User: How does a small helical binder grip a surface where greasy leucine and phenylalanine side chains lie among charged and hydrogen-bonding groups? The target is a carboxymuconolactone decarboxylase family protein from Streptomyces, and the design is a 69-residue minibinder.

Target: MSGNLSARTAAAVALLKESPETLDGFLKLSAIFESTTLDPHSRETVILTVAERSQCHLCVDMHEGKMAALGPAPDPERLAAVRAFTLRVLAASGAVSDEDLADFAKAGYTRRNALEVVLGVGTYTLSTFANRLTRAA

Starting design: LSITDEQVDEIVEVVREVGFKGSRDELRRAVRLAFDPDLDENDPRVQRLARRTFALMDFLGGLLYLPNQ

This is the structural model for those sequences.
């Protein structure tokens, strides 16, 4: 075993071992989010929006790479709409306006997609809060 | 996303400590694939490990923050 864990890394592993259920919950939720009816570009847009707001630079770098691997988005205006909706969900703690819902629908997203955005926001807020609790930089 | 061999090895130790199973070679390849999804990797075991490693890194966020350029 390499045993060259930094002090931050060793502390994070110890905290993860304190509640394996929390990590397991995140892994399950992220897998469920990956299987939603949102298209892959939309899913990555939701995640990037949460990661950027939380200033998780590693998360942003990783998901930008995943987005690039998907290739060009066929409809960038649609992605702008899901980003805007995700920001409204975050800002309002889910209590978005009727106008927000209408704008989302005009972009071609369904009510199912709105709930799937909520799932993505919750999933990646869970990871962000866990990170902040461990004093991750 | 560029990472050093030392960073790869540190992440491999995190992955092992939280209970991921695999040979050292499989785990190193999984970590590299998680950080660079464009890599050509054909082994389904490594691909599954990489997806789980990616999610773990999401969960850890900035704990394994890579040095700036």
């Amino acid at each position: 075993m390499s045993g060259n864990l930094s002090a931050r890394t060793a502390a994070a592993v110890a905290l993860l071992k304190e509640s394996p259920e929390t990590l397991d919950g995140f892994l399950k939720l992220s897998a469920i989010f990956e299987s939603t009816t949102l298209d892959p570009h939309s899913r990555e847009t939701v995640i990037l929006t949460v990661a950027e707001r939380s200033q998780c630079h590693l998360c942003v770098d990783m998901h930008e790479g995943k987005m690039a691997a998907l290739g060009p988005a066929p409809d960038p205006e649609r992605l702008a709409a899901v980003r805007a909706f995700t920001l409204r969900v975050l800002a309002a703690s889910g209590a978005v306006s009727d106008e927000d819902l209408a704008d989302f629908a005009k972009a071609g997203y369904t009510r199912r997609n709105a709930l799937e955005v909520v799932l993505g926001v919750g999933t990646y807020t869970l990871s962000t809060f866990a990170n902040r609790l461990t004093r991750a930089a | 996303l560029s990472i050093t061999d030392e960073q790869v090895d540190e992440i491999v130790e995190v992955v092992r400590e939280v209970g991921f199973k695999g040979s050292r070679d499989e785990l190193r390849r999984a970590v590299r694939l998680a950080f660079d999804p464009d890599l050509d990797e054909n082994d389904p075991r490594v691909q599954r490990l990489a997806r789980r490693t990616f999610a773990l890194m999401d969960f850890l966020g900035g704990l394994l923050y890579l040095p700036n350029q």

Reply: It has to cover nonpolar surface without leaving polar groups cut off from both water and a partner. All the structures here are computed predictions, and the outcomes come from evaluating their interfaces, not from measurement. Each step mutates the incumbent, the best binder design so far.

User: What does F35→D/F54→L do?

Reply: F35 in helix 2 grazes target L58, while F54 in helix 3 rests against target M62, H63 and K66. Predicted affinity is about the same, and the starting design stays. Neither new residue holds a steady contact, and binder L60 leaves target L16. The contacts do not explain why these losses cost so little.

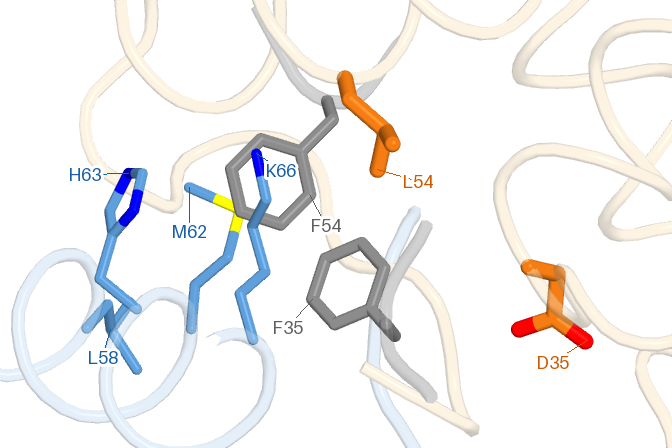
F54→L/F35→D near target L58, M62, H63 and K66, with old side chains gray, new ones orange and target residues blue. Each close-up shows one of several predicted models, with close polar atoms joined by dashes; only those that persist from model to model count as bonds in the text.

User: And P37→K/F59→S/L60→N?

Reply: Loop residue P37 brushes target G65 and A69. In helix 3, F59 sits among target L16, T22, L23, F26, L126, S127 and A130, its backbone hydrogen-bonded to N131, and L60 touches target L16. Predicted affinity is far lower, and the variant cannot be placed reliably. Making two hydrophobic contacts polar is a plausible cause, though no mutation is isolated.

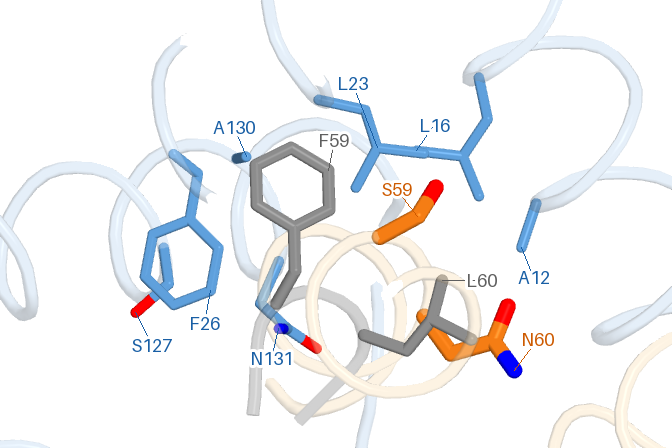
F59→S/L60→N overlaid on the earlier pose, near target L16, L23, F26 and N131.

User: What about F59→E alone?

Reply: This replaces the ring held between target L16, L23, F26 and their neighbors. Predicted affinity is again much lower, with no dependable binding arrangement. A carboxylate is costly to remove from water, and this largely nonpolar pocket probably offers little in return.

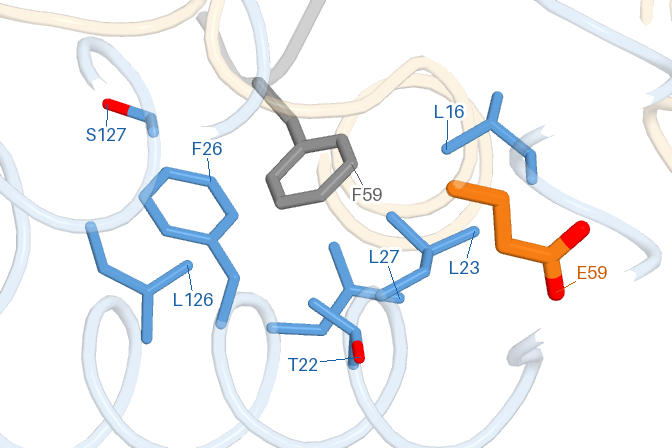
F59→E overlaid on the earlier pose, among target L16, L23, F26 and L126.

User: How does L1→R/F59→H fare?

Reply: L1, at the binder's N-terminus, skims target L58, D61 and M62, and F59 fills the pocket. The pair gives far lower predicted affinity and an uncertain placement. Histidine keeps a ring but is smaller and more polar, which may matter, although the arginine could also contribute.

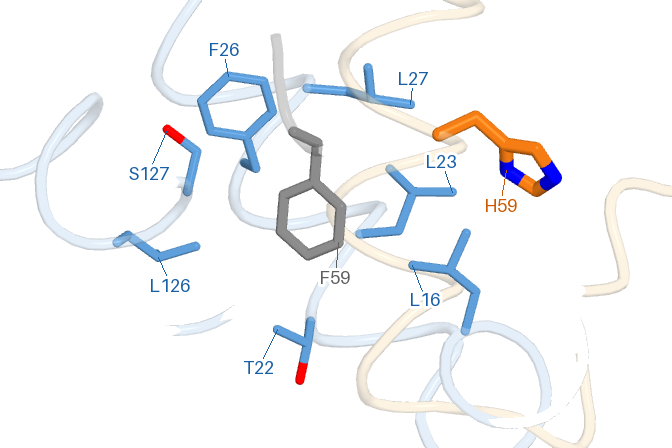
F59→H overlaid on the earlier pose, among target L16, T22, L23 and F26.

User: What happens with L60→F?

Reply: L60 lies against target L16. Predicted affinity is essentially unchanged, so the mutation is not kept. The phenylalanine touches target V13 as well as L16, suggesting that there is room for a larger hydrophobe but little reward for it.

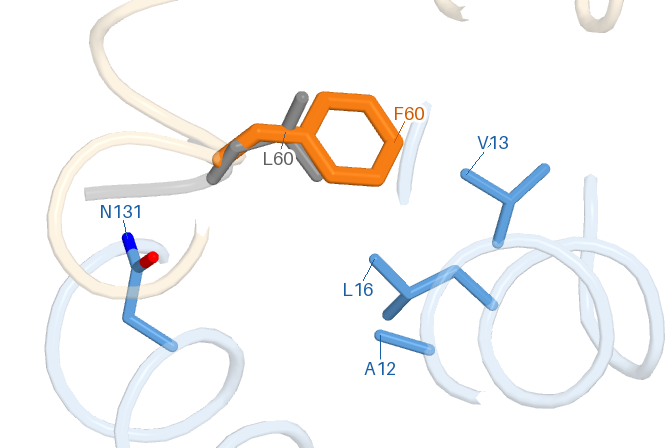
L60→F beside target A12, V13, L16 and N131.

User: And A55→P/L60→R?

Reply: A55 in helix 3 lightly touches target F26, L27 and S30, and L60 meets target L16. Predicted affinity falls far lower, and no trustworthy pose emerges. Proline might disturb the helix, or arginine might put charge against nonpolar surface. This step cannot separate the two.

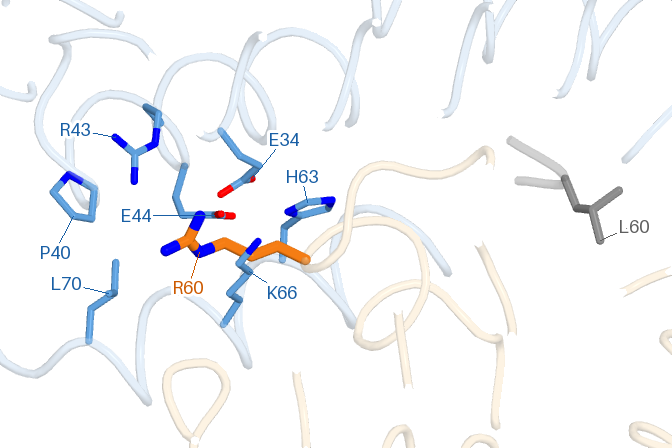
L60→R overlaid on the earlier pose, with target E34, R43, E44, H63 and K66.

User: What does F59→H do by itself?

Reply: Only the ring seated against target L16, L23 and F26 changes. Predicted affinity is far lower, with no reliable pose, so histidine does this damage without L1→R. Aromatic character alone seems insufficient, perhaps because the ring nitrogens need polar partners.

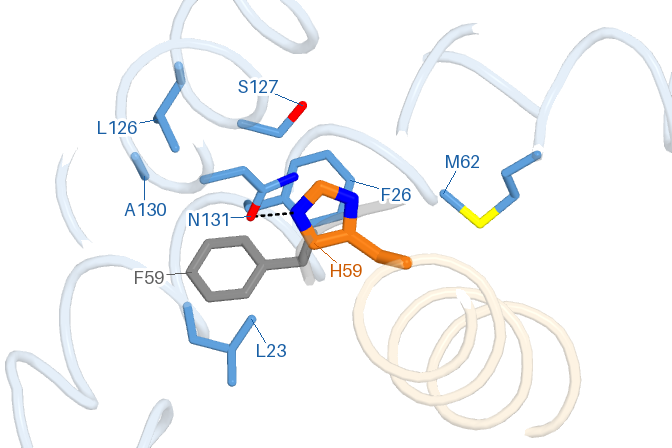
F59→H with target L23, F26, L126, S127 and A130.

User: And A55→P by itself?

Reply: The alanine has only glancing contact with target F26, L27 and S30. Predicted affinity holds about level, and the incumbent stays. Proline grazes the same residues, but the binder shifts: its S2, I3 and Q7 reach target L5, T9 and V13, while its L56 leaves target L23 and its F59 leaves target L126 and A130. The earlier A55→P/L60→R loss therefore points to the arginine, alone or in combination.

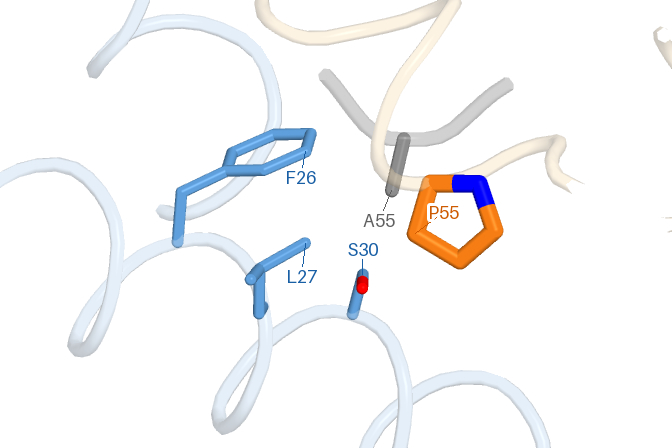
A55→P beside target F26, L27 and S30.

User: What comes of L60→Q/L63→V?

Reply: L60 contacts target L16. Loop residue L63 lies on target A12 and A136, and its backbone hydrogen-bonds to target R8. The result is much lower predicted affinity, without a credible placement. A polar residue at binder position 60 is again a suspect, but the valine's share is unknown.

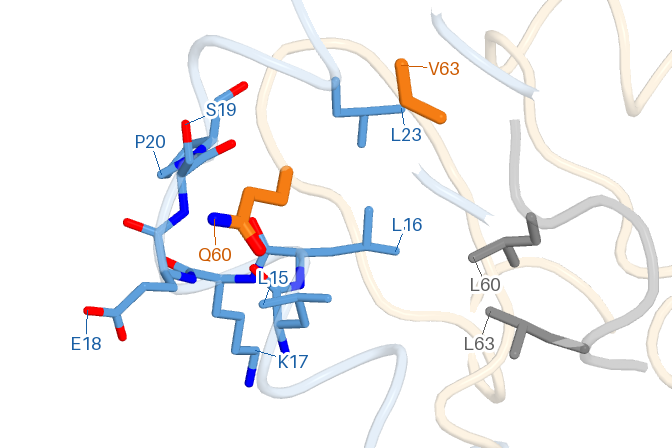
L63→V/L60→Q overlaid on the earlier pose, near target L15, L16, K17 and L23.

User: How about M57→Q?

Reply: M57 in helix 3 leans on target M62. Predicted affinity is higher, and this variant becomes the incumbent. Glutamine keeps that contact, while binder V18 gains target V13 and the backbone of binder D58 hydrogen-bonds to target N131. Glutamine may suit a partly exposed position and let the helix settle better.

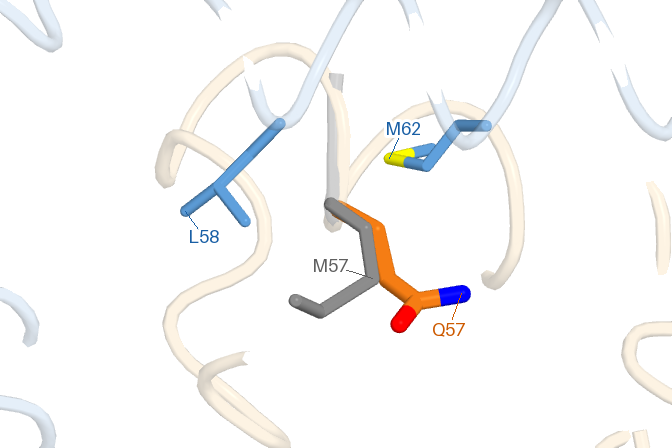
M57→Q beside target L58 and M62.

User: What does D58→Y do?

Reply: D58 in helix 3 contacts target F26, H63 and Y124, with hydrogen bonds to H63 and, through its backbone, N131. Predicted affinity comes out lower, so aspartate stays. Tyrosine retains these interactions and adds target C59, M62 and S127, so the contacts do not explain the loss. A compact, charged group may simply suit the space beside target H63 better.

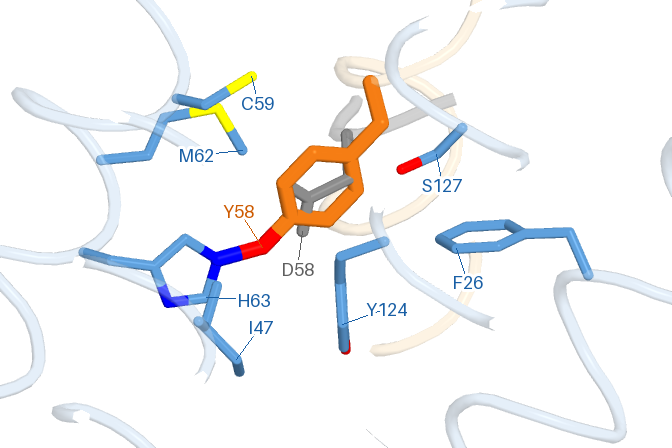
D58→Y among target F26, C59, M62, H63 and Y124.

User: And V14→L/E17→N/R52→K?

Reply: In helix 1, V14 touches target L5, and E17 meets target V13 and forms a salt bridge with K17. R52 in helix 3 rests on target L27. This step has lower predicted affinity and is dropped. The binder moves, with its L14 reaching target L16, K17 and P20, while its N17 and K52 make no steady contact. Despite gains elsewhere, binder V18 and L56 both leave target L23. That lost packing and the missing salt bridge could each contribute.

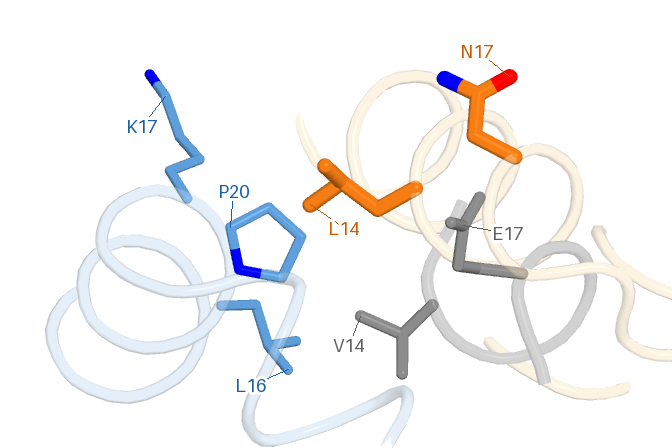
V14→L/E17→N near target L16, K17 and P20, with the old binder overlaid on the new pose.

User: What about D58→L/F59→Y?

Reply: D58 hydrogen-bonds to target H63 and N131, and F59 occupies the pocket around target L23 and F26. Predicted affinity is far lower, and the binding geometry is unresolved. Leucine removes a side-chain hydrogen bond and tyrosine adds a hydroxyl to a buried ring, so either could be responsible.

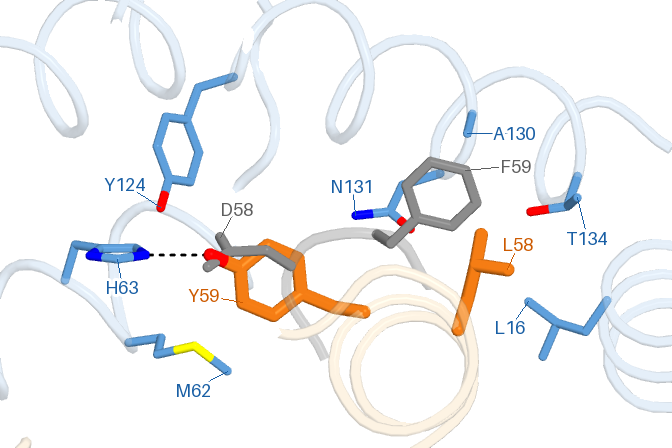
F59→Y/D58→L with target L16, H63, Y124, A130 and N131.

User: How does E10→D/F54→H/L60→R turn out?

Reply: E10 in helix 1 touches target N4, F54 covers target M62, H63 and K66, and L60 meets target L16. Together they leave predicted affinity much lower, with no convincing pose. This fits a dislike of arginine at binder position 60, without clearing the other mutations.

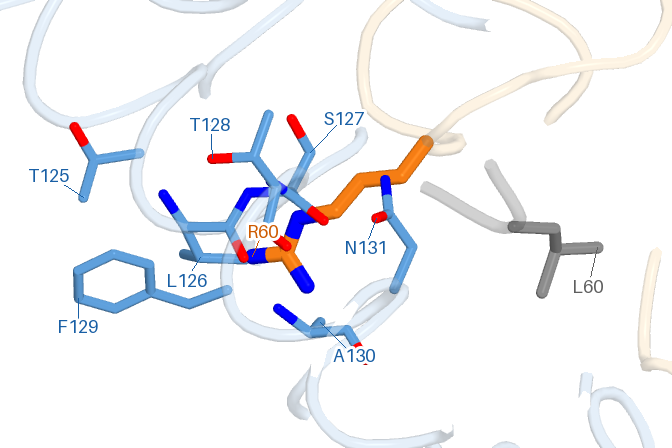
L60→R overlaid on the earlier pose, near target L126, S127, A130 and N131.

User: And Q69→M?

Reply: Q69, at the binder's C-terminus, has no persistent target contact. Predicted affinity hardly moves, and the incumbent stands. Methionine only brushes target L5, probably too loosely to matter.

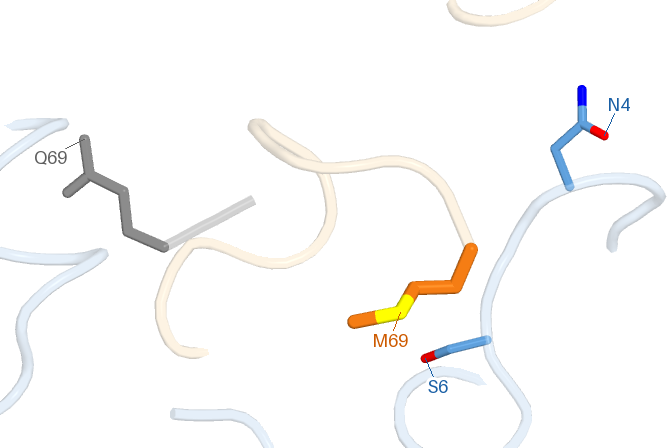
Q69→M near target N4 and S6, with the old binder overlaid on the new pose.

User: What happens with D38→N/L56→V/L63→A?

Reply: Loop residue D38 has no steady partner, L56 in helix 3 sits on target L23, and the L63 backbone now hydrogen-bonds to target T9. Higher predicted affinity carries all three mutations into the incumbent. N38 grazes target A69, V56 meets target L16, and A63 skims target R8 and A136. Binder E10 gains a salt bridge with target R8, and binder E13 and V14 gain packing, while some other contacts disappear. Smaller side chains may let helix 1 reseat, but no single mutation can take the credit.

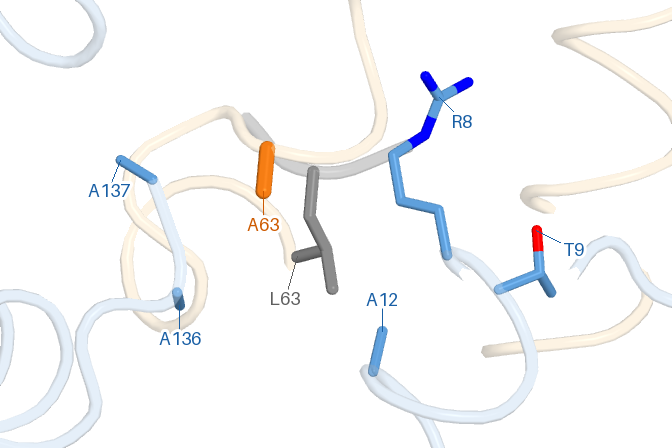
L63→A near target R8, T9, A12 and A136.

User: How about Q47→R/L66→P?

Reply: Neither Q47 in helix 3 nor loop residue L66 steadily touches the target in the incumbent. Predicted affinity is higher, and both mutations are kept. R47 makes no lasting contact, but P66 settles on target L58. Binder V14 gains target T9, binder R51 gains target A31, and F59 trades target L126 for L15. Proline may stiffen the tail in a useful shape, though an indirect effect of the arginine is possible.

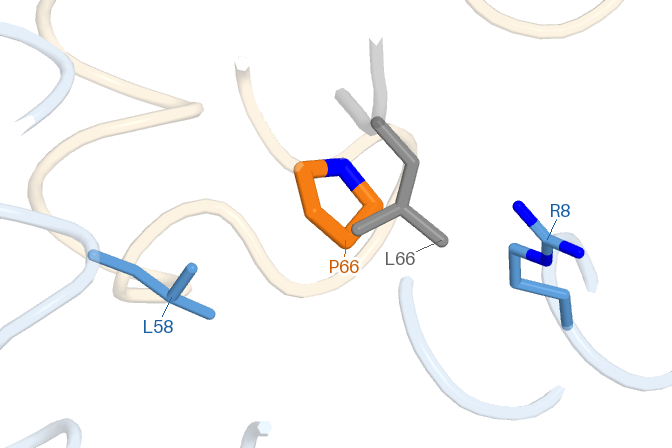
L66→P with target R8 and L58.

User: What does E17→Q/F54→L/F59→L do?

Reply: E17 touches target V13 and pairs with K17, F54 lies on target M62, H63 and K66, and F59 contacts target L15, L16, T22, L23, F26 and A130. Predicted affinity is far lower. In a shifted pose, Q17 keeps its neighbors without the salt bridge, and L54 loses steady contact. L59 still reaches target L16, L23, F26 and S127, with a backbone hydrogen bond to N131. Poorer pocket filling is a likely factor, but the three effects are entangled.

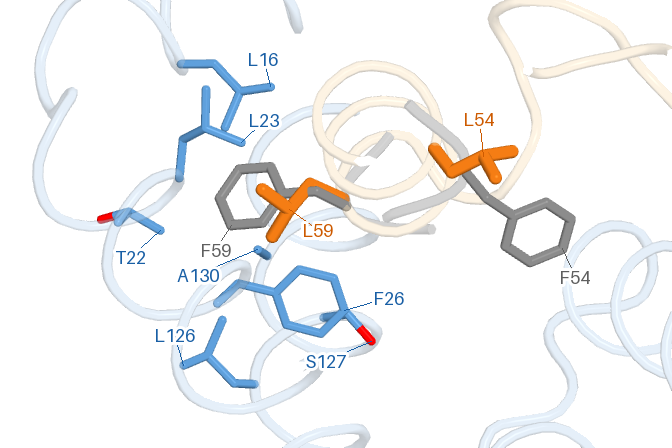
F59→L/F54→L with target L16, L23, F26, S127 and A130.

User: And E10→V/F54→M?

Reply: E10 now only grazes target T9, while F54 spans target M62, H63 and K66. Predicted affinity is much lower, so neither mutation is kept. V10 contacts target S2, N4 and L5, and M54 just brushes target K66. Binder D58 and F59 gain packing, but binder V14, E17 and P37 lose contacts with target T9, V13 and A69. Since an earlier variant tolerates losing F54, the cause may be the valine, the combination or the changed background.

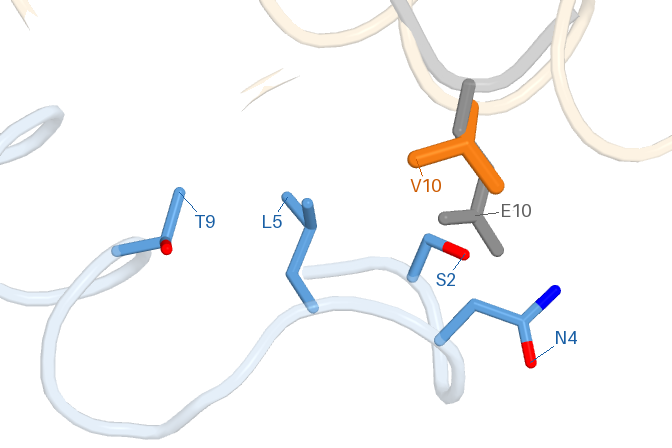
E10→V near target S2, N4, L5 and T9.

User: Which design is best overall?

Reply: It is the incumbent carrying D38→N/Q47→R/L56→V/M57→Q/L63→A/L66→P. Its predicted affinity is far higher than the starting design's, and its interface is modelled with confidence.

Final design: LSITDEQVDEIVEVVREVGFKGSRDELRRAVRLAFDPNLDENDPRVRRLARRTFAVQDFLGGALYPPNQ

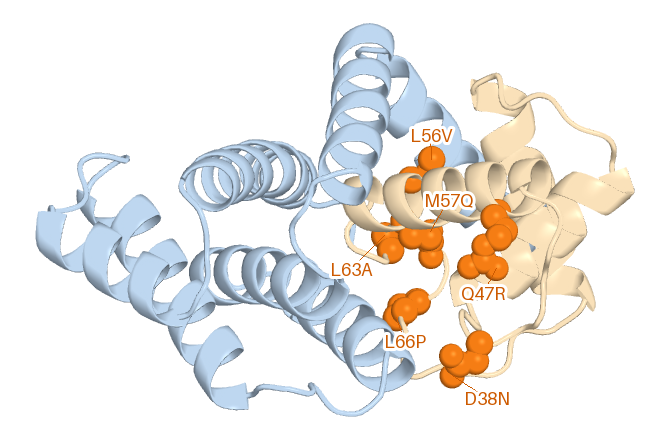
The whole final complex, with the target pale blue, the binder pale orange and side chains that differ from the start as orange spheres.

User: What does this target want from a binder?

Reply: The predictions favor phenylalanine at binder position 59, in the pocket lined by target L15, L16, L23 and F26. Next to it, they favor a hydrophobe at 60, either leucine or phenylalanine, and a compact aspartate at 58 that hydrogen-bonds to target H63. Glutamine at 57 is preferred to methionine against target M62, the only gain traced to a single mutation.

Around this core, binder V14, V18 and V56 cover target V13, L16 and L23, while binder E17 and R51 form salt bridges with target K17 and E34. Binder F54 covers target M62, H63 and K66, though its own importance is unsettled. Smaller side chains at 56 and 63 and proline at 66 are favored as parts of combined steps.

The predictions argue against charged or polar residues at 59 and, less directly, at 60. They also argue against adding bulk just to touch more surface, since tyrosine at 58 reaches more of the target yet has lower predicted affinity.